Scientist: A helical asparagine sits beside a strand on our target, the hydrogenase maturation factor HypA from Methanobrevibacter.

The target sequence is: MHEFAMAQGIFSTVYDTAEANDAIEVTEVVIEIGRLAMLNPEQLKFMLGVMFEGEELTKNAKMIIDTIDVDIKCHNGGFEGVGDIDDSDHYAPMILCPKCESHRVEVINGKDITVRSISIEKEDDESEE

The starting 63-residue minibinder, where all mutations are made, is: MKRYEVIILPPESEIFTEEEAKRKKRELEEEIKKRGLKGYVVAIVHLAPGKYPVVVSKIRLLN

Predicted complex (target, then binder):
């Protein structure tokens, strides 16, 4: 299932980043989900919640999910902004310029799921300083 | 306890020089102020935790 595989990747990113920074606790995780990522945010949040609760490092982390619009640059008229999503298609949603309805657009943002940030606590272990 | 926010920068955010790091530090500190927070960027580092490289900014949060 795509949501489960994505949740595993996100959890690993959070856990590994926290460990690399010597965290004793993750208190908040901010996840950005692009509207073209083609997944159910509520299902992802549920799976991540289970994974976070399974580890002492992450069990108290507050999860913030930010769904982001698809940003485009139109190569037809130069428009930059939020693109129109036509998701009536069975397979792939179509992204169009809202000014000229051209499909000659570059997607700048909104296709991916990323961990934007984590908030951590570290011990005050620099007593020798 | 010391509190930090670790911002994971996109892979396209390659910071190779001291001047690029200083510029990014100023940008992040401006964002902290816009959020109504107090803090400063401690470090901008490349991490390779075994799966893929990331560039992170550690931000010390102050009250």
């Amino acid at each position: 299932m795509h949501e489960f595989a994505m949740a595993q990747g996100i959890f690993s990113t959070v856990y590994d980043t926290a460990e690399a920074n010597d965290a004793i606790e993750v208190t908040e995780v901010v996840i950005e989900i692009g509207r073209l990522a083609m997944l159910n945010p509520e299902q992802l949040k549920f799976m991540l919640g289970v994974m976070f609760e399974g580890e002492e490092l992450t069990k108290n982390a507050k999860m913030i999910i930010d769904t982001i619009d698809v940003d485009i640059k139109c190569h037809n008229g130069g428009f930059e902004g939020v693109g129109d999503i036509d998701d009536s298609d069975h397979y792939a949603p179509m992204i169009l310029c809202p000014k000229c309805e051209s499909h000659r657009v570059e997607v700048i943002n909104g296709k991916d799921i990323t961990v934007r940030s984590i908030s951590i606590e570290k011990e005050d272990d620099e007593s020798e300083e | 306890m010391k509190r930090y926010e670790v911002i994971i920068l996109p892979p396209e955010s390659e910071i190779f020089t001291e001047e690029e790091a200083k510029r990014k530090k100023r940008e992040l500190e401006e964002e902290i102020k816009k959020r109504g927070l107090k803090g400063y960027v401690v470090a901008i580092v490349h991490l390779a935790p075994g799966k893929y490289p990331v560039v992170v900014s550690k931000i010390r949060l102050l009250n």

Colleague: Every structure and binding outcome here is computed, not measured. The starting design, our first running best, has no reliably predicted position on the target.

Scientist: If Lys2Asp were built, would it beat the running best?

Colleague: Probably not; it is predicted to fall short. It reverses a charge on the binder's first strand, but neither version docks convincingly, so contacts cannot explain why.

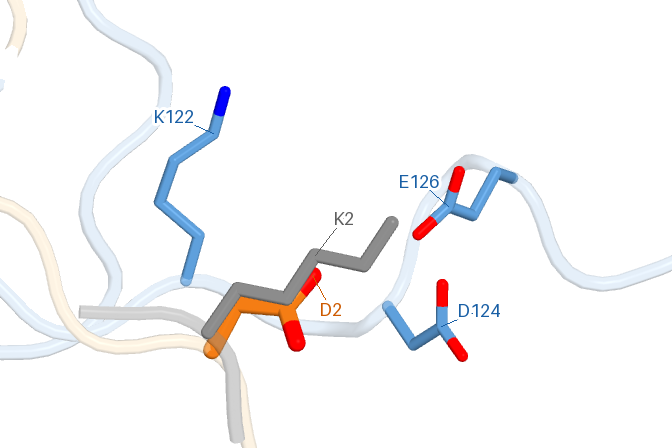
Lys2Asp, with the old side chain gray, the new one orange, and target Lys122, Asp124 and Glu126 blue. In every panel, a dashed line is a polar contact in that particular model; the description keeps to bonds found in a majority of the models.

Scientist: Does Glu5Phe bind more tightly than the running best?

Colleague: No, predicted binding is weaker. An aromatic ring replaces an acid on the first strand, and the binder's placement stays uncertain.

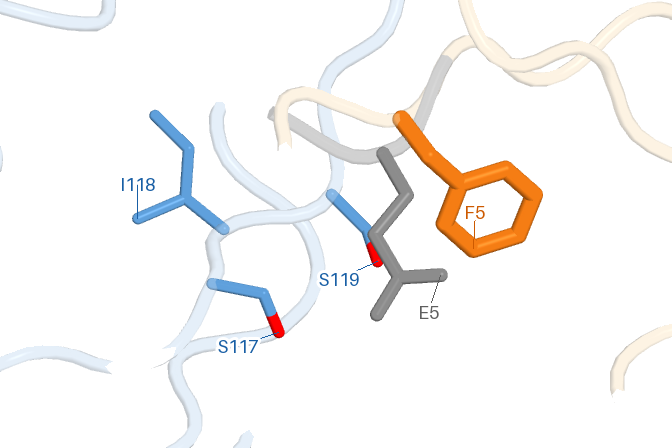
Glu5Phe with target Ser117, Ile118 and Ser119.

Scientist: Is binding lost with Lys34Arg?

Colleague: No, a gain is predicted, and this becomes the running best. The binder now has a defined placement, yet Arg34, in its helix, makes no consistent target contact. Both residues are positive, and any benefit is presumably indirect.

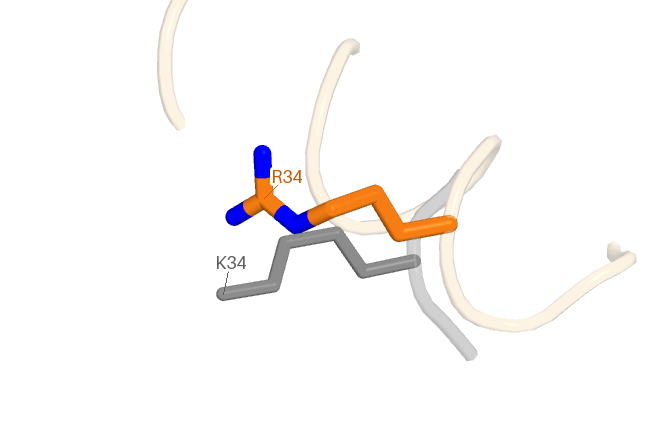
Lys34Arg, with no target residue close enough to draw.

Scientist: How does Glu5Arg compare with the running best?

Colleague: It is predicted to bind far more weakly. Glu5 only brushes target Ser117, Ile118 and Ser119, yet reversing its charge leaves no dependable docking. Such light contacts hardly explain the size of the loss.

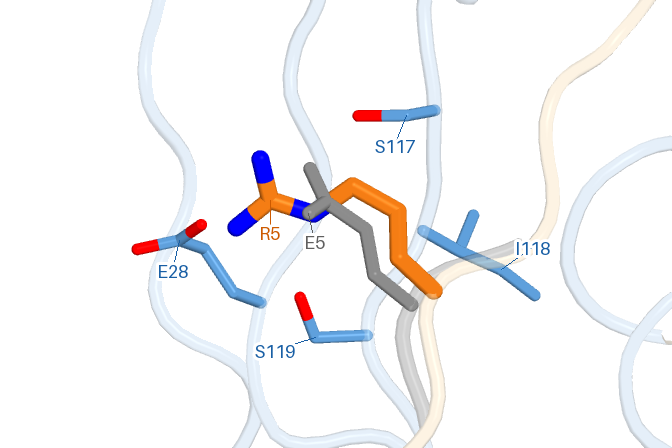
Glu5Arg with target Glu28, Ser117, Ile118 and Ser119.

Scientist: Would Glu5Thr, if built, outdo the running best?

Colleague: Probably not; it is expected to fall far short. Threonine generally suits strands, but the light contact with target residues 117 to 119 gives way to uncertain placement. Glutamate's charge or reach may matter.

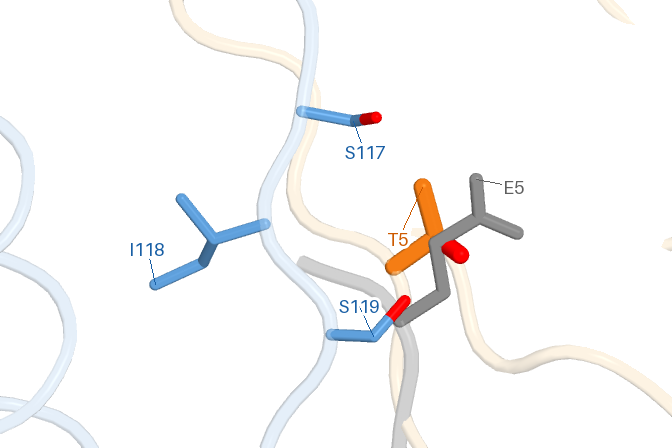
Glu5Thr with target Ser117, Ile118 and Ser119.

Scientist: Does Ile8Met tighten binding?

Colleague: No, modelled binding is weaker. Ile8, on the first strand, rests against target Val115 and forms a backbone hydrogen bond with target Arg116. With methionine, no clear arrangement emerges. Isoleucine, branched near the backbone, may hold this strand pairing better than a flexible chain.

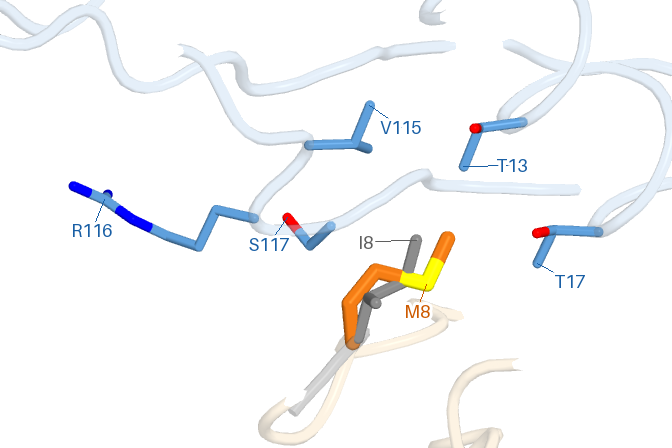
Ile8Met with target Thr13, Thr17, Val115 and Arg116.

Scientist: Does Leu47Gln cost any binding?

Colleague: Yes, predicted binding declines sharply. This loop leucine grazes Ala20 and Asn21 on the target helix, and polar glutamine leaves the docking unresolved. A hydrophobic side chain may be needed, though those contacts are thin evidence.

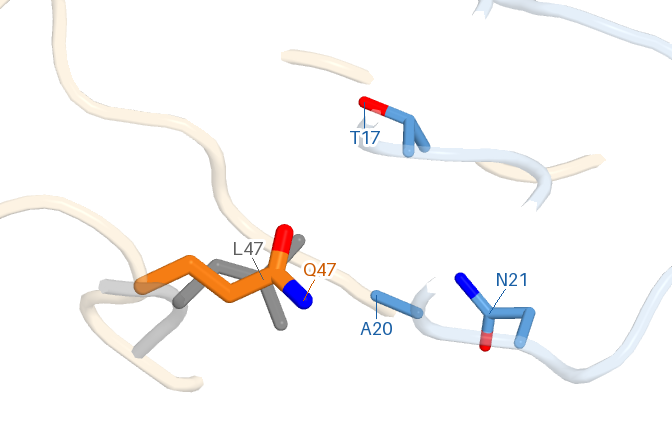
Leu47Gln with target Thr17, Ala20 and Asn21.

Scientist: Describe how Arg60Phe binds relative to the running best.

Colleague: Much more weakly, by prediction. Arg60, on the third strand, has no persistent target contact, yet with phenylalanine the binder cannot be placed reliably. The interface offers no explanation.

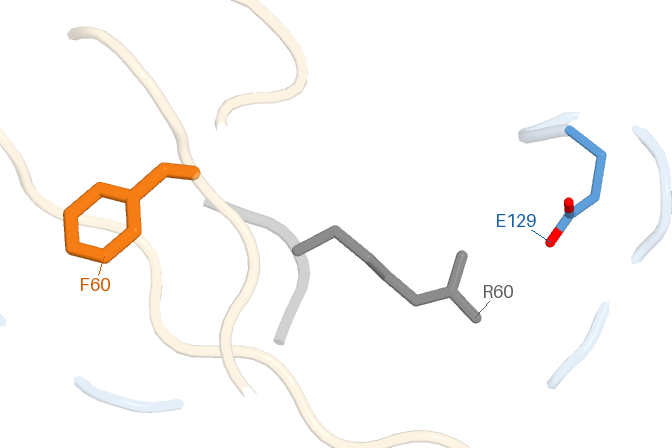
Arg60Phe laid onto the earlier design's pose, with target Glu129.

Scientist: Assuming Ile8Ser were made, would it beat the running best?

Colleague: Probably not; it is predicted to trail badly, with no settled position. Small, polar serine likely cannot replace isoleucine's hydrophobic contact with target Val115, which may also support the backbone bond to Arg116.

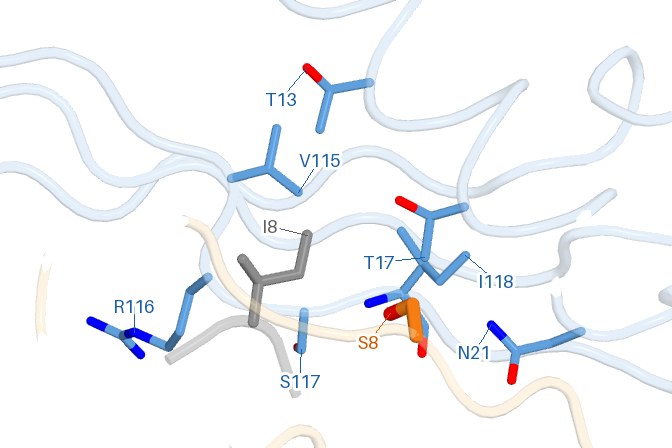
Ile8Ser laid onto the earlier design's pose, with target Thr17, Val115 and Arg116.

Scientist: Is binding tighter with Arg3Lys?

Colleague: No, predicted binding is essentially unchanged, so Arg3 stays. Either first-strand residue lies against target Glu121, and both offer a long, positive side chain suited to an acidic neighbor.

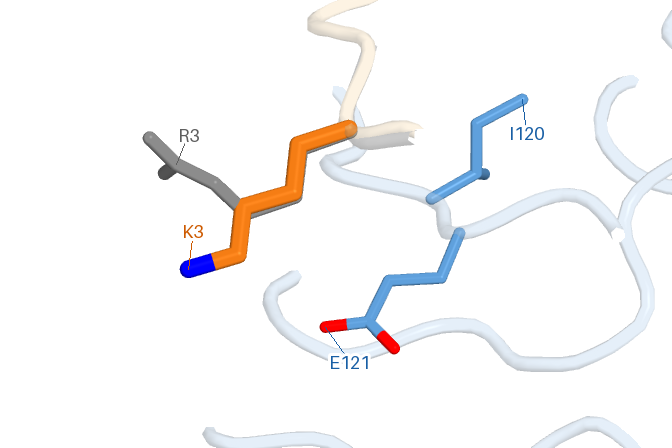
Arg3Lys with target Ile120 and Glu121.

Scientist: Is binding lost with Ile8Ala?

Colleague: Yes, computed binding drops steeply, and the pairing at target Val115 and Arg116 is no longer assured. Alanine is nonpolar, so serine's polarity cannot be the whole story. Together with methionine, these variants suggest that both bulk and shape count.

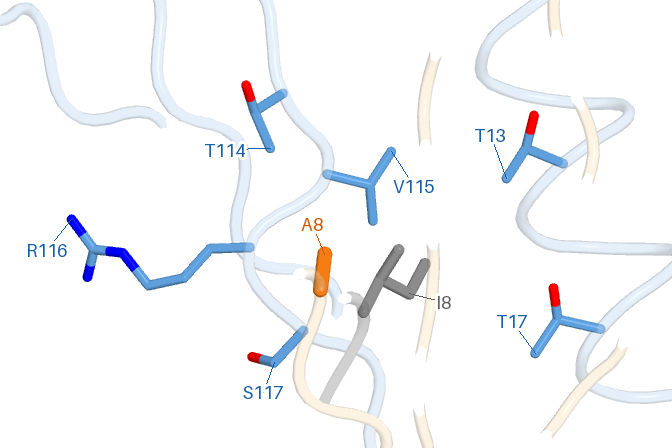
Ile8Ala with target Thr13, Thr17, Val115 and Arg116.

Scientist: How does Lys58Gly fare against the running best?

Colleague: It is modelled as binding far more weakly. Lys58, on the third strand, sits near target Lys122, a potentially repulsive pairing. Glycine removes that charge, but the docking becomes uncertain, perhaps because its flexibility destabilizes the strand.

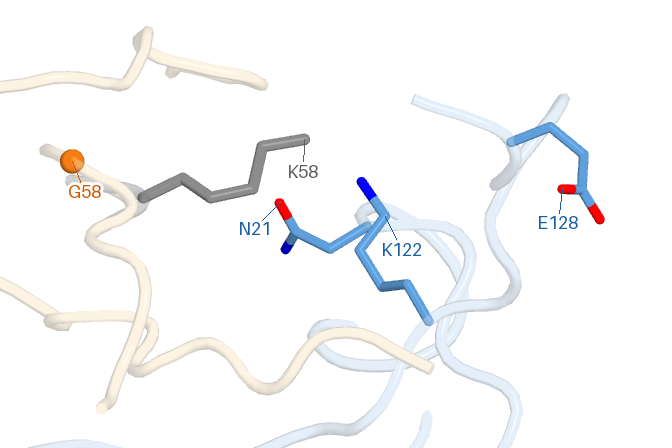
Lys58Gly with target Asn21, Lys122 and Glu128.

Scientist: Would Glu5Phe come out ahead with Arg34 present?

Colleague: Probably not; the prediction puts it far behind. Glutamate's glancing contact with target residues 117 to 119 is replaced by no clear binding mode. A large hydrophobic ring seems no better a substitute than arginine or threonine.

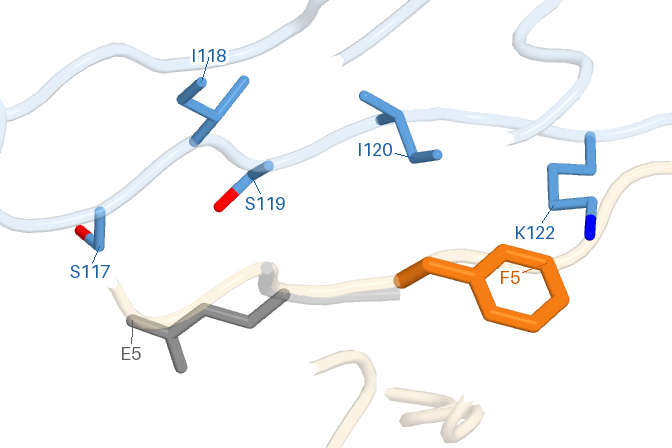
Glu5Phe with target Ser117, Ile118, Ser119, Ile120 and Lys122.

Scientist: Does Ile7Thr bind more tightly than the running best?

Colleague: Yes, far more tightly in the prediction, so it joins Arg34 in the running best. Both side chains, on the first strand, only skim target Arg116 and Ser117, but the binder shifts. Its Val6 now meets target Asn21, its Ile8 meets Thr17, and its Val41 meets Ala20, while its Lys58 no longer sits close to target Lys122. Threonine keeps the branching that suits a strand and may better match these polar neighbors, but the gain probably comes from the new fit against the helix.

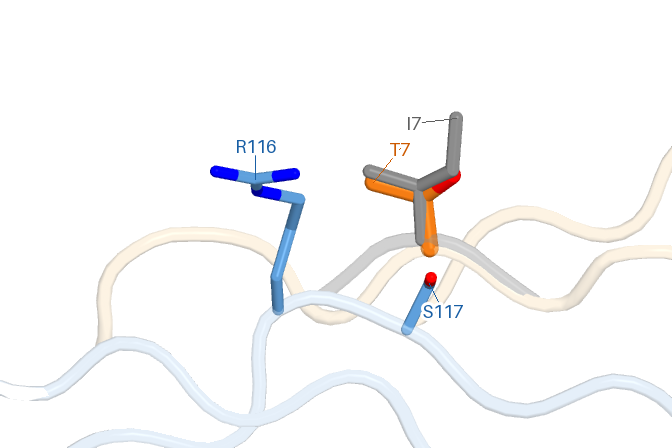
Ile7Thr with target Arg116 and Ser117.

Scientist: Is binding lost with Glu5Arg in this background?

Colleague: Yes, a large decline is predicted. Glu5 lightly contacts target Ser117 and Ile118, and arginine again leaves the placement in doubt. Every replacement tried removes the negative charge, which may matter, though no target contact shows why.

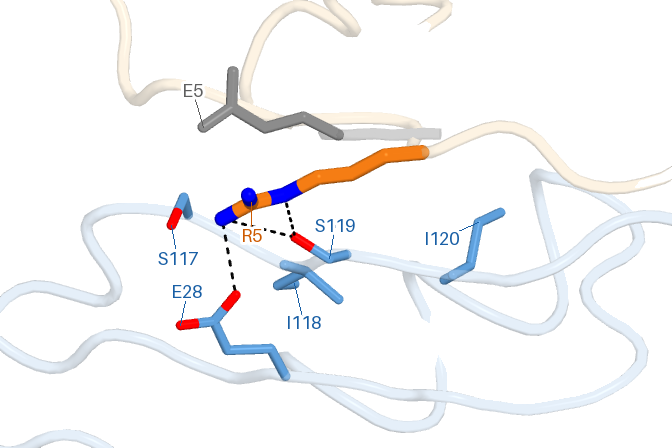
Glu5Arg with target Glu28, Ser117, Ile118, Ser119 and Ile120.

Scientist: Describe binding with Gly39Asn.

Colleague: It is expected to match the running best, which keeps Gly39. Neither residue engages the target consistently, and this loop apparently has room for a side chain.

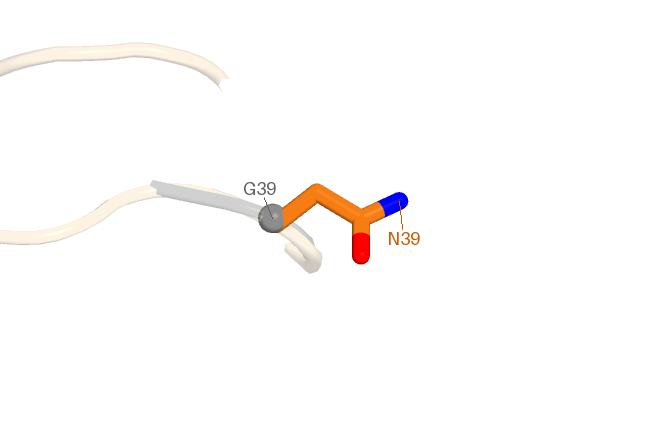
Gly39Asn, with no target residue close enough to draw.

Scientist: If Met1Pro were built, would it beat the running best?

Colleague: Probably not; they are predicted to be even, so Met1 stays. At the binder's tip, methionine lies against target Ile24, and its backbone hydrogen-bonds to Asp124. Proline keeps the Ile24 contact, loses the bond and adds contact with target Glu121, possibly an even trade.

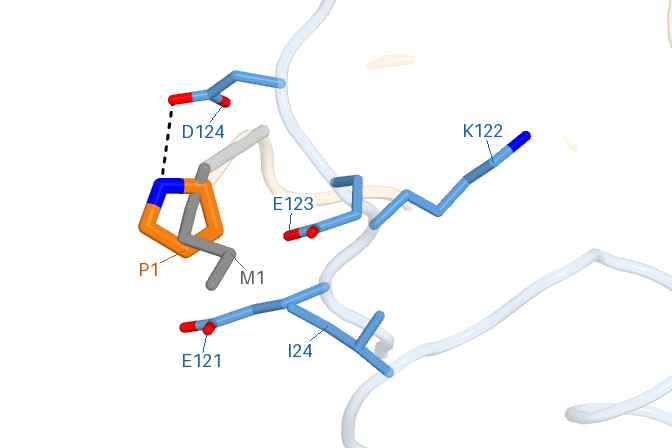
Met1Pro with target Ile24, Glu121 and Asp124.

Scientist: Does Lys2His give tighter binding in this round?

Colleague: No, predicted binding is much weaker, so Lys2 stays. Histidine keeps lysine's backbone pairing with target Lys122, and adds packing and a hydrogen bond with target Asp124. The contacts do not explain the loss. Aspartate also did worse here, so lysine's positive charge may be useful.

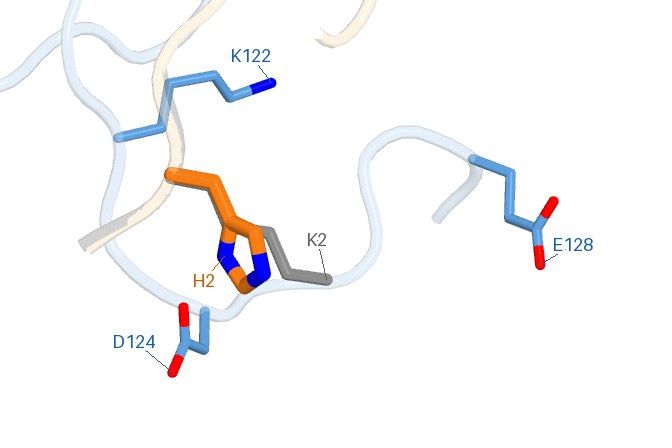
Lys2His with target Lys122, Asp124 and Glu128.

Scientist: Which design is best overall?

Colleague: The one carrying Lys34Arg and Ile7Thr. It is predicted to bind far better than the start, with a confidently modelled interface.

Its sequence is: MKRYEVTILPPESEIFTEEEAKRKKRELEEEIKRRGLKGYVVAIVHLAPGKYPVVVSKIRLLN

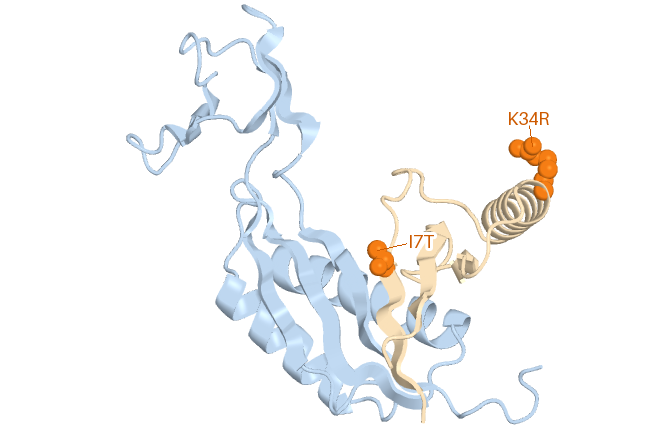
The final complex, with the target pale blue, the binder pale orange, and the side chains changed by Ile7Thr and Lys34Arg as orange spheres.

Scientist: What does this target want from a binder?

Colleague: The predictions favor a strand paired with the target's own, with binder Lys2, Tyr4, Val6 and Ile8 making backbone hydrogen bonds to target Lys122, Ile120, Ile118 and Arg116, respectively. Aromatic Tyr4 and branched, hydrophobic Val6 and Ile8 cover target Ile120, Ile118 and Val115.

Along the target helix, binder Val41 and Ile59 meet Asn21, Val45 meets Ser12 and Thr13, and Leu47 meets Gly9. The binder's polar Ser57 and His46 hydrogen-bond to target Asn21 and Asp16. Of these six binder residues, only Leu47 is tested by mutation.

In the binder, the predictions favor lysine at 2, glutamate at 5, threonine at 7, isoleucine at 8, arginine at 34 and leucine at 47, and they tolerate proline at 1, lysine at 3 and asparagine at 39. They argue against shrinking or unbranching residue 8, or putting glutamine at 47, glycine at 58 or phenylalanine at 60. They also warn against treating a residue as expendable just because it makes little contact with the target.